Editing a minibinder against a Demequina DUF86 protein

The target is a DUF86 domain-containing protein from Demequina, and the sequence used here may be just one domain of it.

Target sequence: MTRTEAERLGDARLHLATALEYGQHAPLEQVHLDAICMRIAAGIEALNGLSPTSRHALFGASWAAMWGMRNRIAHTYARVEREVVVATLRDDTPPLVAALDRTLEGPRKP

The site is mostly helical, spanning the target's Ala61 to Arg72 and Glu83 to Asp92, with a loop between them. It mixes small and hydrophobic side chains with charged ones. The 80-residue binder faces it with its second helix and three strands.

Starting binder: MTNLEKAIKIVKKLEEADELDPGELKEELKEEAAELINDEGEPVFVLVGMVDENTLVVQVFGADSEEDKTFRITRKKKKN

Predicted structure:
Amino acid sequence: MTRTEAERLGDARLHLATALEYGQHAPLEQVHLDAICMRIAAGIEALNGLSPTSRHALFGASWAAMWGMRNRIAHTYARVEREVVVATLRDDTPPLVAALDRTLEGPRKP
Amino acid sequence: MTNLEKAIKIVKKLEEADELDPGELKEELKEEAAELINDEGEPVFVLVGMVDENTLVVQVFGADSEEDKTFRITRKKKKN
Repeated sequence: MTRTEAERLGDARLHLATALEYGQHAPLEQVHLDAICMRIAAGIEALNGLSPTSRHALFGASWAAMWGMRNRIAHTYARVEREVVVATLRDDTPPLVAALDRTLEGPRKP
Repeated sequence: MTNLEKAIKIVKKLEEADELDPGELKEELKEEAAELINDEGEPVFVLVGMVDENTLVVQVFGADSEEDKTFRITRKKKKN
């Protein structure tokens, strides 16, 4: 893994973990959802800088749906569905962060 | 038939095949989205979220987002 790829993984991890932190707010208001969307999109955008081989190895079939979410947020935000954002944050974002953590901690031991 | 129309037909077919549970359906839709990115023609995206234990919201849209469809797919076990 190159230094640049490690930096992109770290950037993505930070953004996605921040989205998860925002999602702990109760109740979730529109301002929280906007911040969550921004962080999710930023995280996915950082991952878009990885080689296609690296993305496939890390995310497999999930990449297409991830990239679709980024495109919706970035280009047609008015059509972003609140329920889909909440579902993505709760169901799909934690496994992404876990995968990023495993990859960033690969050869390095605790 | 456009890639958007193909994607809409695929989602309708999976919606009609009422044997997958919501988690299985979500994973199948993610696989279909990956195939659509690799298909020739205009890019099409399939975005799926499980909004409760029985319900998926699925958005199918093109790169320009002018044309999209949203599906709300419910998978409930019927009682006799």

All structures and binding effects described here are computed, not measured. Each round edits the current lead, meaning the best design so far, and is judged against it.

Round 1. M50K replaces the binder's Met50, on the first strand, which only grazes the target's Ala87 and Asp91. Bottom line on M50K: much poorer predicted binding. No reliable bound arrangement emerges. A lysine near an aspartate looks attractive, and such light contacts do not explain the loss; methionine may help support the binder's own fold.

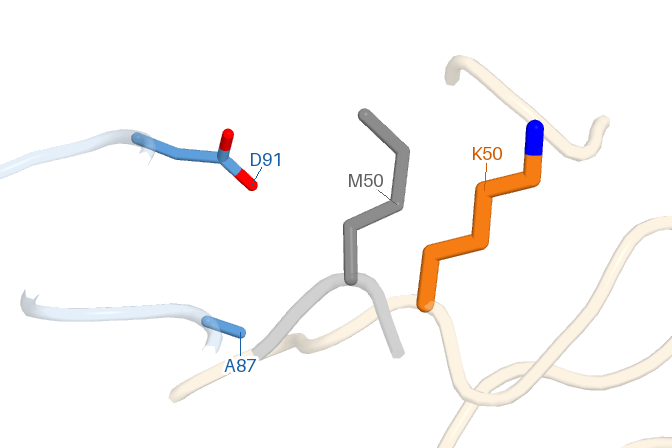
M50K overlaid on the earlier design's pose near target Ala87 and Asp91, with the old side chain gray, the new one orange and target residues blue. In every panel, a dashed line is a polar contact in that particular model; the discussion ignores those that don't recur across predictions.

Round 2. A34W enlarges a binder helix residue resting on the target's Ala61, while F61E replaces a second-strand ring lying against target Gly68 and Arg72. Where these edits are made, predicted affinity falls sharply. The binder's placement becomes uncertain. Tryptophan may be too bulky, or glutamate a poor cover for the exposed backbone at glycine.

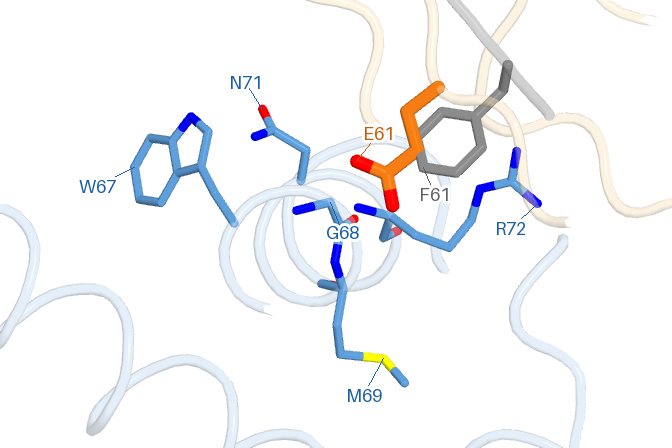
F61E overlaid on the earlier design's pose, with target Trp67, Gly68, Met69, Asn71 and Arg72.

Round 3. K30R changes a binder helix lysine that hydrogen-bonds to and leans on target Ser62, and F61H swaps the ring over target Gly68 and Arg72. Modeling suggests that, upon these edits, the binder loses much of its affinity. It finds no convincing position on the target. Both swaps look mild, but arginine has a broader tip and histidine is smaller and more polar; either could matter.

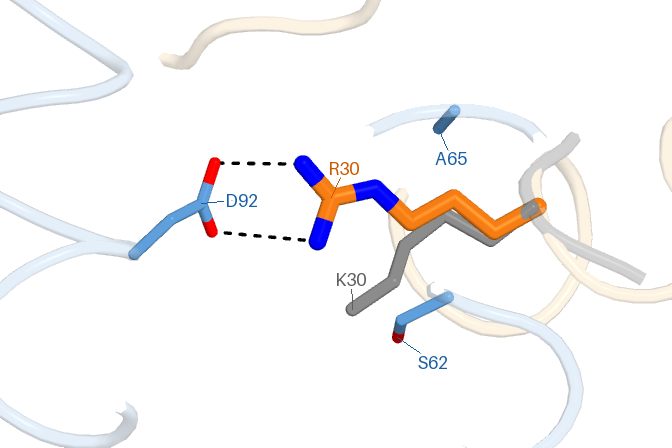
K30R with target Ser62, Ala65 and Asp92.

Round 4. S65L alters a binder loop serine that brushes target Thr76, and R72N removes the binder's third-strand arginine, salt-bridged to target Glu83. Bottom line on this pair: far weaker binding is expected. The complex cannot be modeled with confidence. Asparagine is too short and neutral to keep that bridge, though leucine might also disturb the loop.

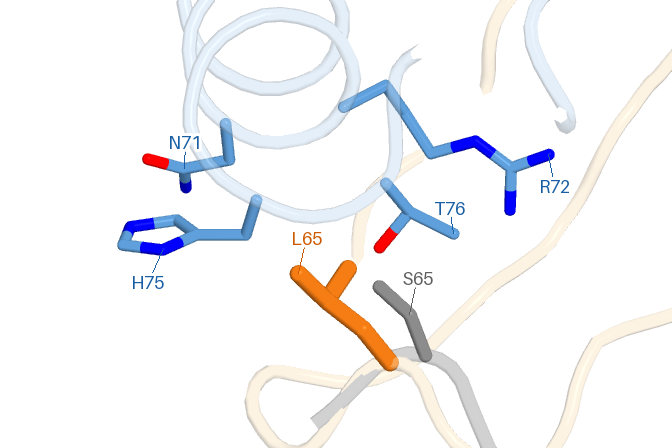
S65L with target Asn71, Arg72, His75 and Thr76.

Round 5. D68N and R72M neutralize the binder's Asp68, which pairs with target Arg72 and Arg79, and the binder's own Arg72, which pairs with target Glu83. With both in place, computed affinity drops steeply. No dependable docking remains. Side-chain size changes little, so lost charge pairing along the third strand is the likely cause, though the edits cannot be separated.

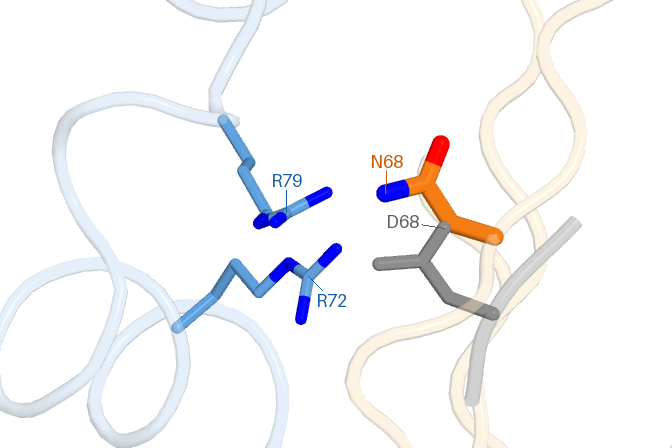
D68N with target Arg72 and Arg79.

Round 6. K26M takes away the binder helix lysine that forms a salt bridge with target Asp92, and M50L changes the residue grazing target Ala87 and Asp91. Modeling suggests a large loss of affinity. The binder has no well-defined placement. Methionine is long like lysine but uncharged, a plausible liability, although branched leucine may contribute too.

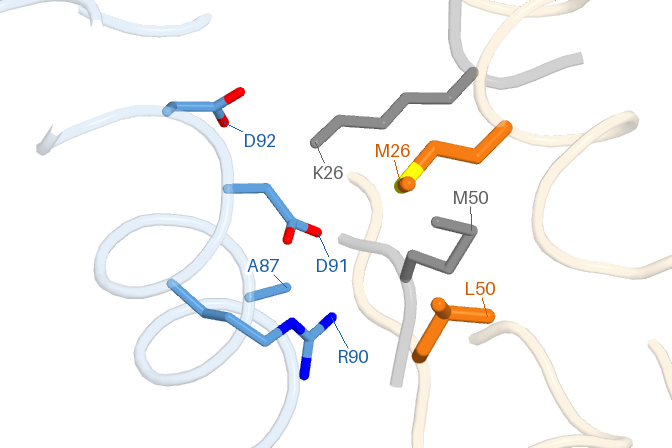
M50L and K26M with target Ala87, Arg90, Asp91 and Asp92.

Round 7. K26F puts a ring in place of the binder lysine paired with target Asp92, and D68K reverses the binder charge facing target Arg72 and Arg79. Bottom line on these edits: much poorer modeled binding. A trustworthy complex does not form. Phenylalanine offers aspartate no countercharge, and the new lysine would probably be repelled by the arginines.

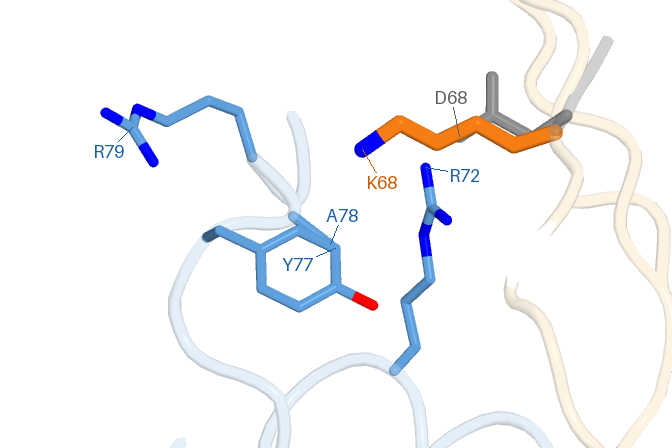
D68K with target Arg72, Tyr77, Ala78 and Arg79.

Round 8. K26N alone replaces the binder's salt-bridge partner for target Asp92. Where K26N is made, predicted affinity falls a long way. Asn26 makes no lasting contact with the target. This isolates the position and suggests that polarity is not enough: lysine's reach and positive charge seem to be what count.

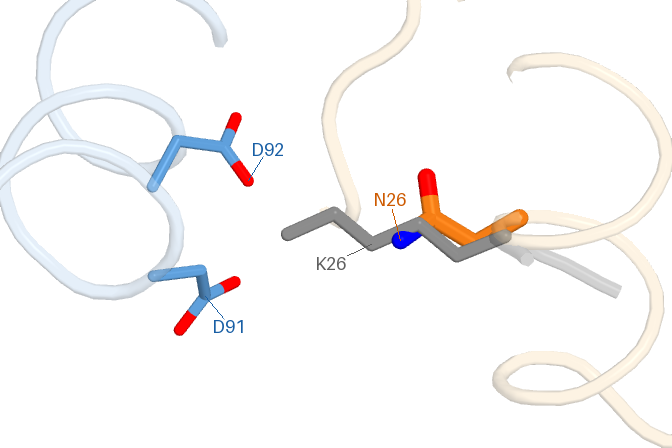
K26N with target Asp91 and Asp92.

Round 9. D68W and R72Y install aromatics where the binder's third strand pairs with target Arg72, Arg79 and Glu83. Modeling suggests that the binder gives up much of its affinity. Its position on the target is unresolved. Rings can stack against arginine, but here they apparently fail to replace the combined charge pairing.

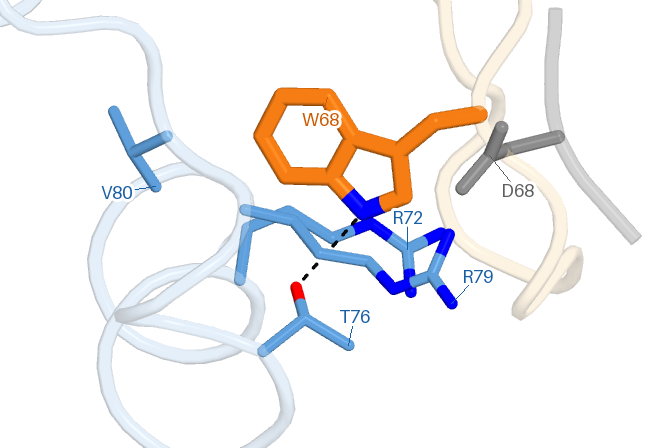
D68W with target Arg72, Thr76, Arg79 and Val80.

Round 10. F45R replaces the binder's first-strand phenylalanine, which sits against target Trp67, Gly68 and Asn71. Bottom line on F45R: far poorer predicted binding. No credible binding mode is found. Glycine leaves a shallow space on the target helix that a flat ring can cover, whereas a flexible, charged arginine is probably costly to bury there.

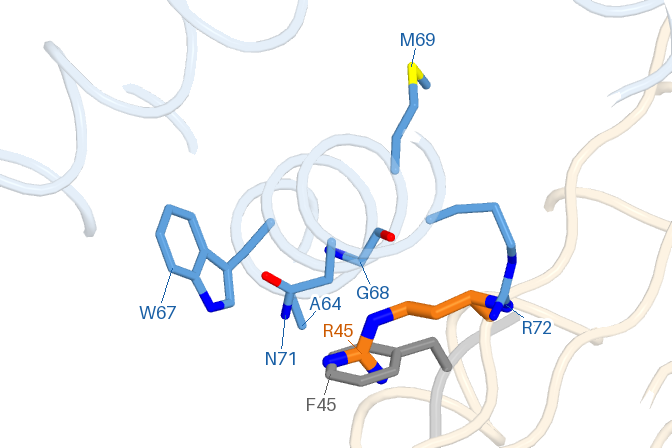
F45R with target Ala64, Trp67, Gly68, Met69, Asn71 and Arg72.

Round 11. F61D replaces the binder ring on target Gly68 and Arg72, and D68N neutralizes the binder acid paired with target Arg72 and Arg79. Where both are made, expected affinity declines sharply. The model cannot settle on a complex. In effect the negative charge moves to another strand, which likely sacrifices both ring packing and well-placed salt bridges.

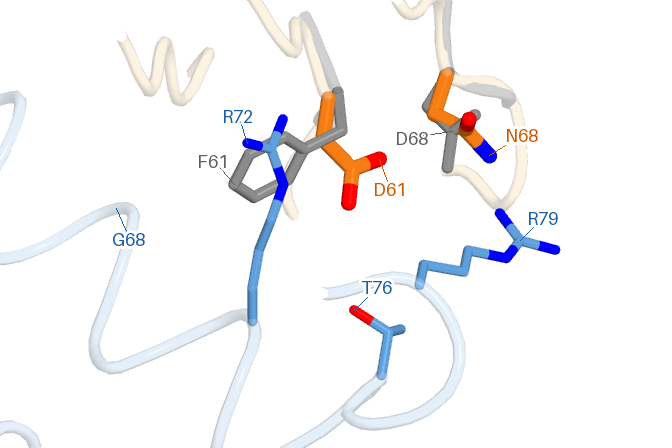
F61D and D68N with target Gly68, Arg72, Thr76 and Arg79.

Round 12. L47A trims the binder's first-strand leucine, which rests on target Met69. Modeling suggests that, upon L47A, affinity is greatly reduced. The binder shifts, and Ala47 meets target Val84. The binder's Phe45 leaves target Trp67 for Ala65 and Met69, its Lys26 trades target Asp92 for Asp91, and its Ala34 loses target Ala61. Leucine's bulk probably holds the interface in register.

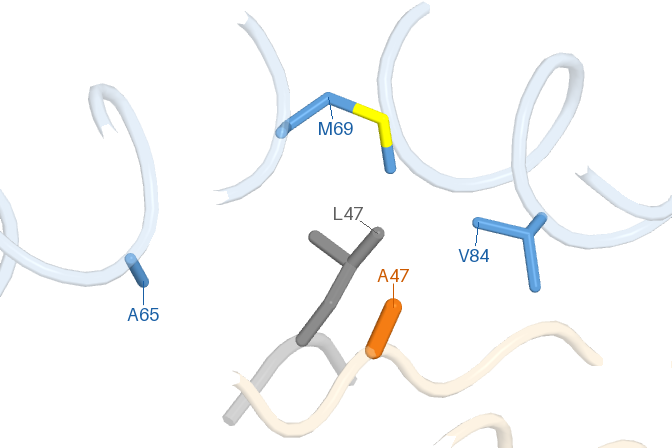
L47A with target Ala65, Met69 and Val84.

Round 13. L47F enlarges the binder residue on target Met69, and F61Y adds a hydroxyl to the binder ring over target Gly68 and Arg72. Bottom line on the combination: much weaker computed binding. The docking is no longer reliable. A rigid ring may overfill leucine's space, but this round alone cannot apportion the loss.

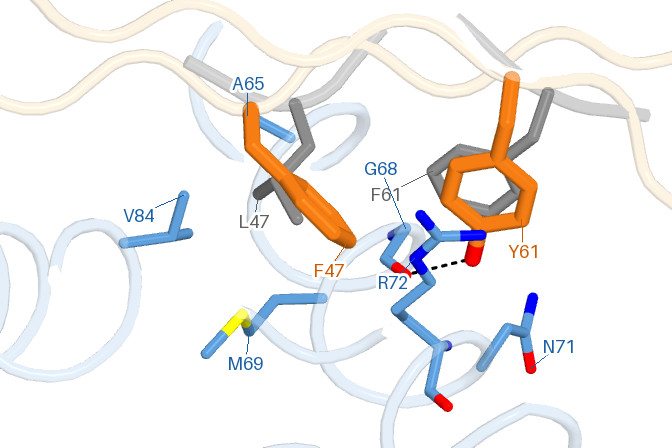
L47F and F61Y with target Ala65, Gly68, Met69, Asn71, Arg72 and Val84.

Round 14. I37M changes a binder helix residue resting on target Ala64, and V48L lengthens a first-strand residue with no persistent target contact. Where these edits are made, predicted affinity climbs. Met37 spreads across target Trp63, Ala64 and Trp67, while the binder's Phe45 lets go of Trp67. Leu48 lightly touches target Ala65, Val84 and Thr88. Flexible methionine suits aromatic surfaces, and leucine may fill a gap, but neither earns sole credit. Both edits enter the current lead.

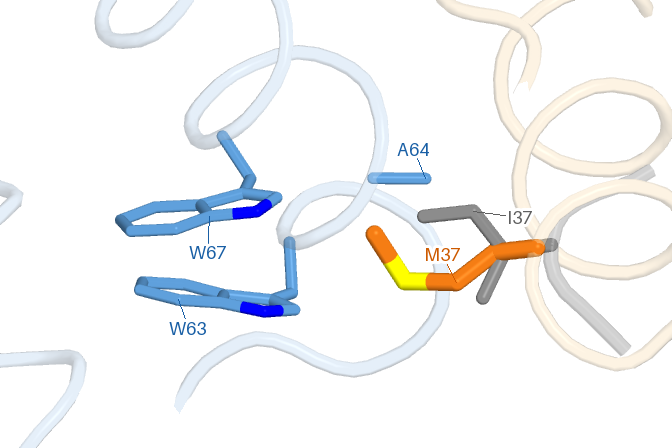
I37M with target Trp63, Ala64 and Trp67.

Round 15. S65G removes the binder loop serine, which in the current lead touches and hydrogen-bonds to target Thr76. Modeling suggests that, upon S65G, the binder gains affinity. The Gly65 backbone hydrogen-bonds to target Arg72, and the neighboring binder Glu66 gains a salt bridge with target Arg79. Glycine's backbone freedom probably lets the loop turn toward these arginines. S65G is carried forward.

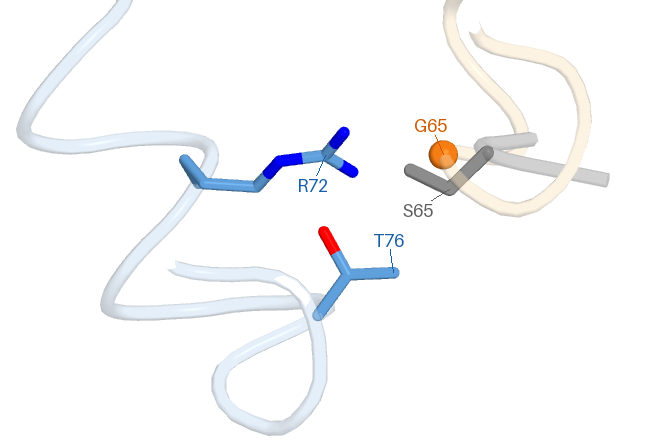
S65G with target Arg72 and Thr76.

Round 16. M50R changes the binder methionine whose backbone now hydrogen-bonds to target Arg90, and D68Y replaces the binder acid held against target Arg72 and paired with it and Arg79. Bottom line on this pair: far poorer predicted binding. No clear bound geometry results. Tyrosine cannot keep the salt bridges, and a positive charge at binder position 50 may be unwelcome, as in round 1.

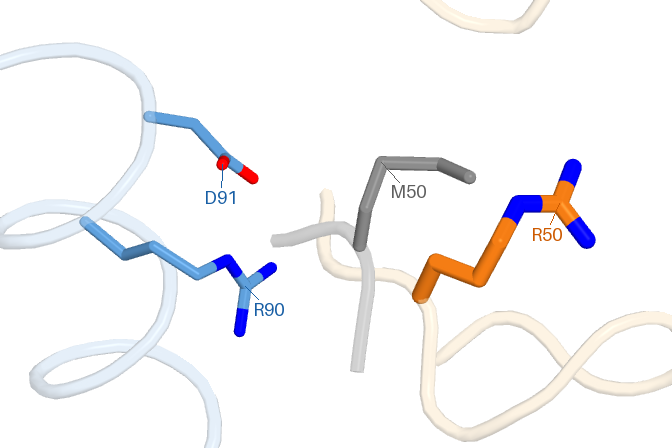
M50R overlaid on the earlier design's pose, with target Arg90 and Asp91.

Round 17. K26A shortens the binder lysine that still pairs with target Asp92. Where K26A is made, modeled affinity drops heavily. Ala26 has no stable target contact. The binder's Gln59 exchanges its hydrogen bond to target Arg72 for contacts with Glu81 and the Arg79 backbone, and binder Phe45 regains target Trp67. These gains apparently cannot offset the missing bridge, in keeping with round 8.

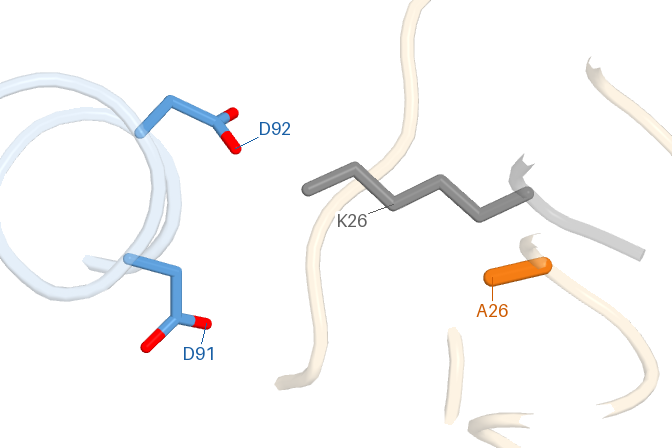
K26A with target Asp91 and Asp92.

Round 18. E66G removes the binder loop glutamate that lies along target Arg79 and forms a salt bridge with it. Modeling suggests that, upon E66G, the binder loses considerable affinity. Gly66 keeps a backbone hydrogen bond to Arg79, and binder Gln59 reaches target Glu81. However, binder Gln59 and Gly65 lose their hydrogen bonds to target Arg72, and binder Met37 leaves target Trp63. A second glycine probably loosens the loop while removing its charged anchor.

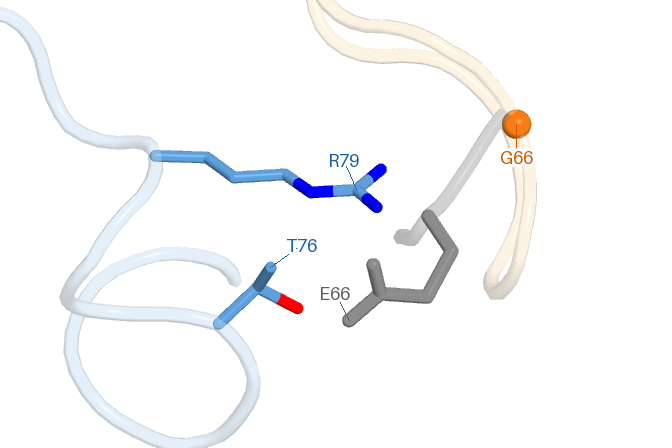
E66G with target Thr76 and Arg79.

Round 19. K30N shortens a binder lysine that now only skims target Ala61, Ser62 and Asp92, and F61Y changes the binder ring on target Gly68 and Arg72. Bottom line on these edits: predicted binding is essentially unaffected. Asn30 rests on target Ala61 and Ser62, while Tyr61 lies against target Arg72 and hydrogen-bonds to the backbone there and at Gly68. Binder Leu47 gains target Val84, but binder Ala34 loses target Ala61. Tyrosine's acceptability here points toward L47F in round 13, although the surrounding sequence differs. Neither edit is kept.

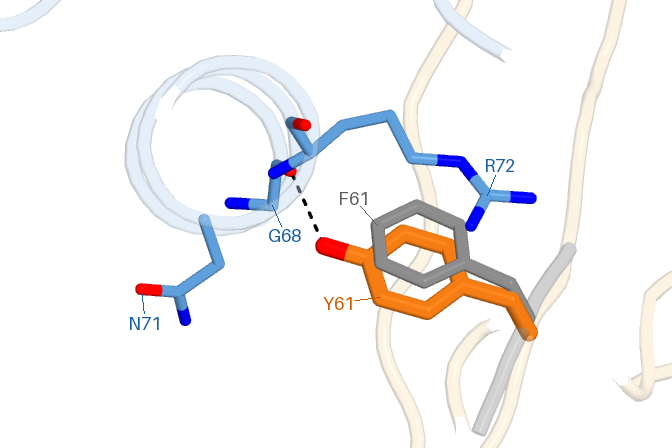
F61Y with target Gly68, Asn71 and Arg72.

The best design overall is the round 15 lead, carrying I37M, V48L and S65G. It is predicted to bind far better than the starting binder, and its interface is modeled with confidence.

Final binder: MTNLEKAIKIVKKLEEADELDPGELKEELKEEAAELMNDEGEPVFVLLGMVDENTLVVQVFGADGEEDKTFRITRKKKKN

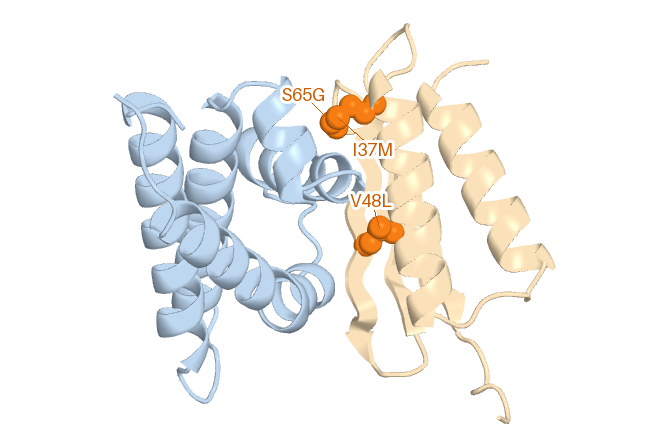
The whole final complex, with the target pale blue, the binder pale orange and side chains that differ from the start as orange spheres.

For this target, the predictions favor a hydrophobic center on the binder: Phe45 over target Gly68 and Asn71, a mid-sized Leu47 against target Met69, and phenylalanine, or possibly tyrosine, at position 61 beside target Arg72. Binder Met37, reaching the target's tryptophans, is favored together with Leu48, while binder Val51 and Val57 add untested contacts with target Glu83 and Val84.

Around that center, they favor complementary charges. Binder Lys26 should face target Asp92, and binder Glu66 should face target Arg79, with Gly65 beside it to free the loop backbone. Binder Asp68, against target Arg72 and Arg79, and binder Arg72, against target Glu83, also look worth keeping, though neither was edited alone. The predictions disfavor stripping these charges, shrinking the binder's Leu47, or putting charged side chains at binder positions 45, 50 and probably 61.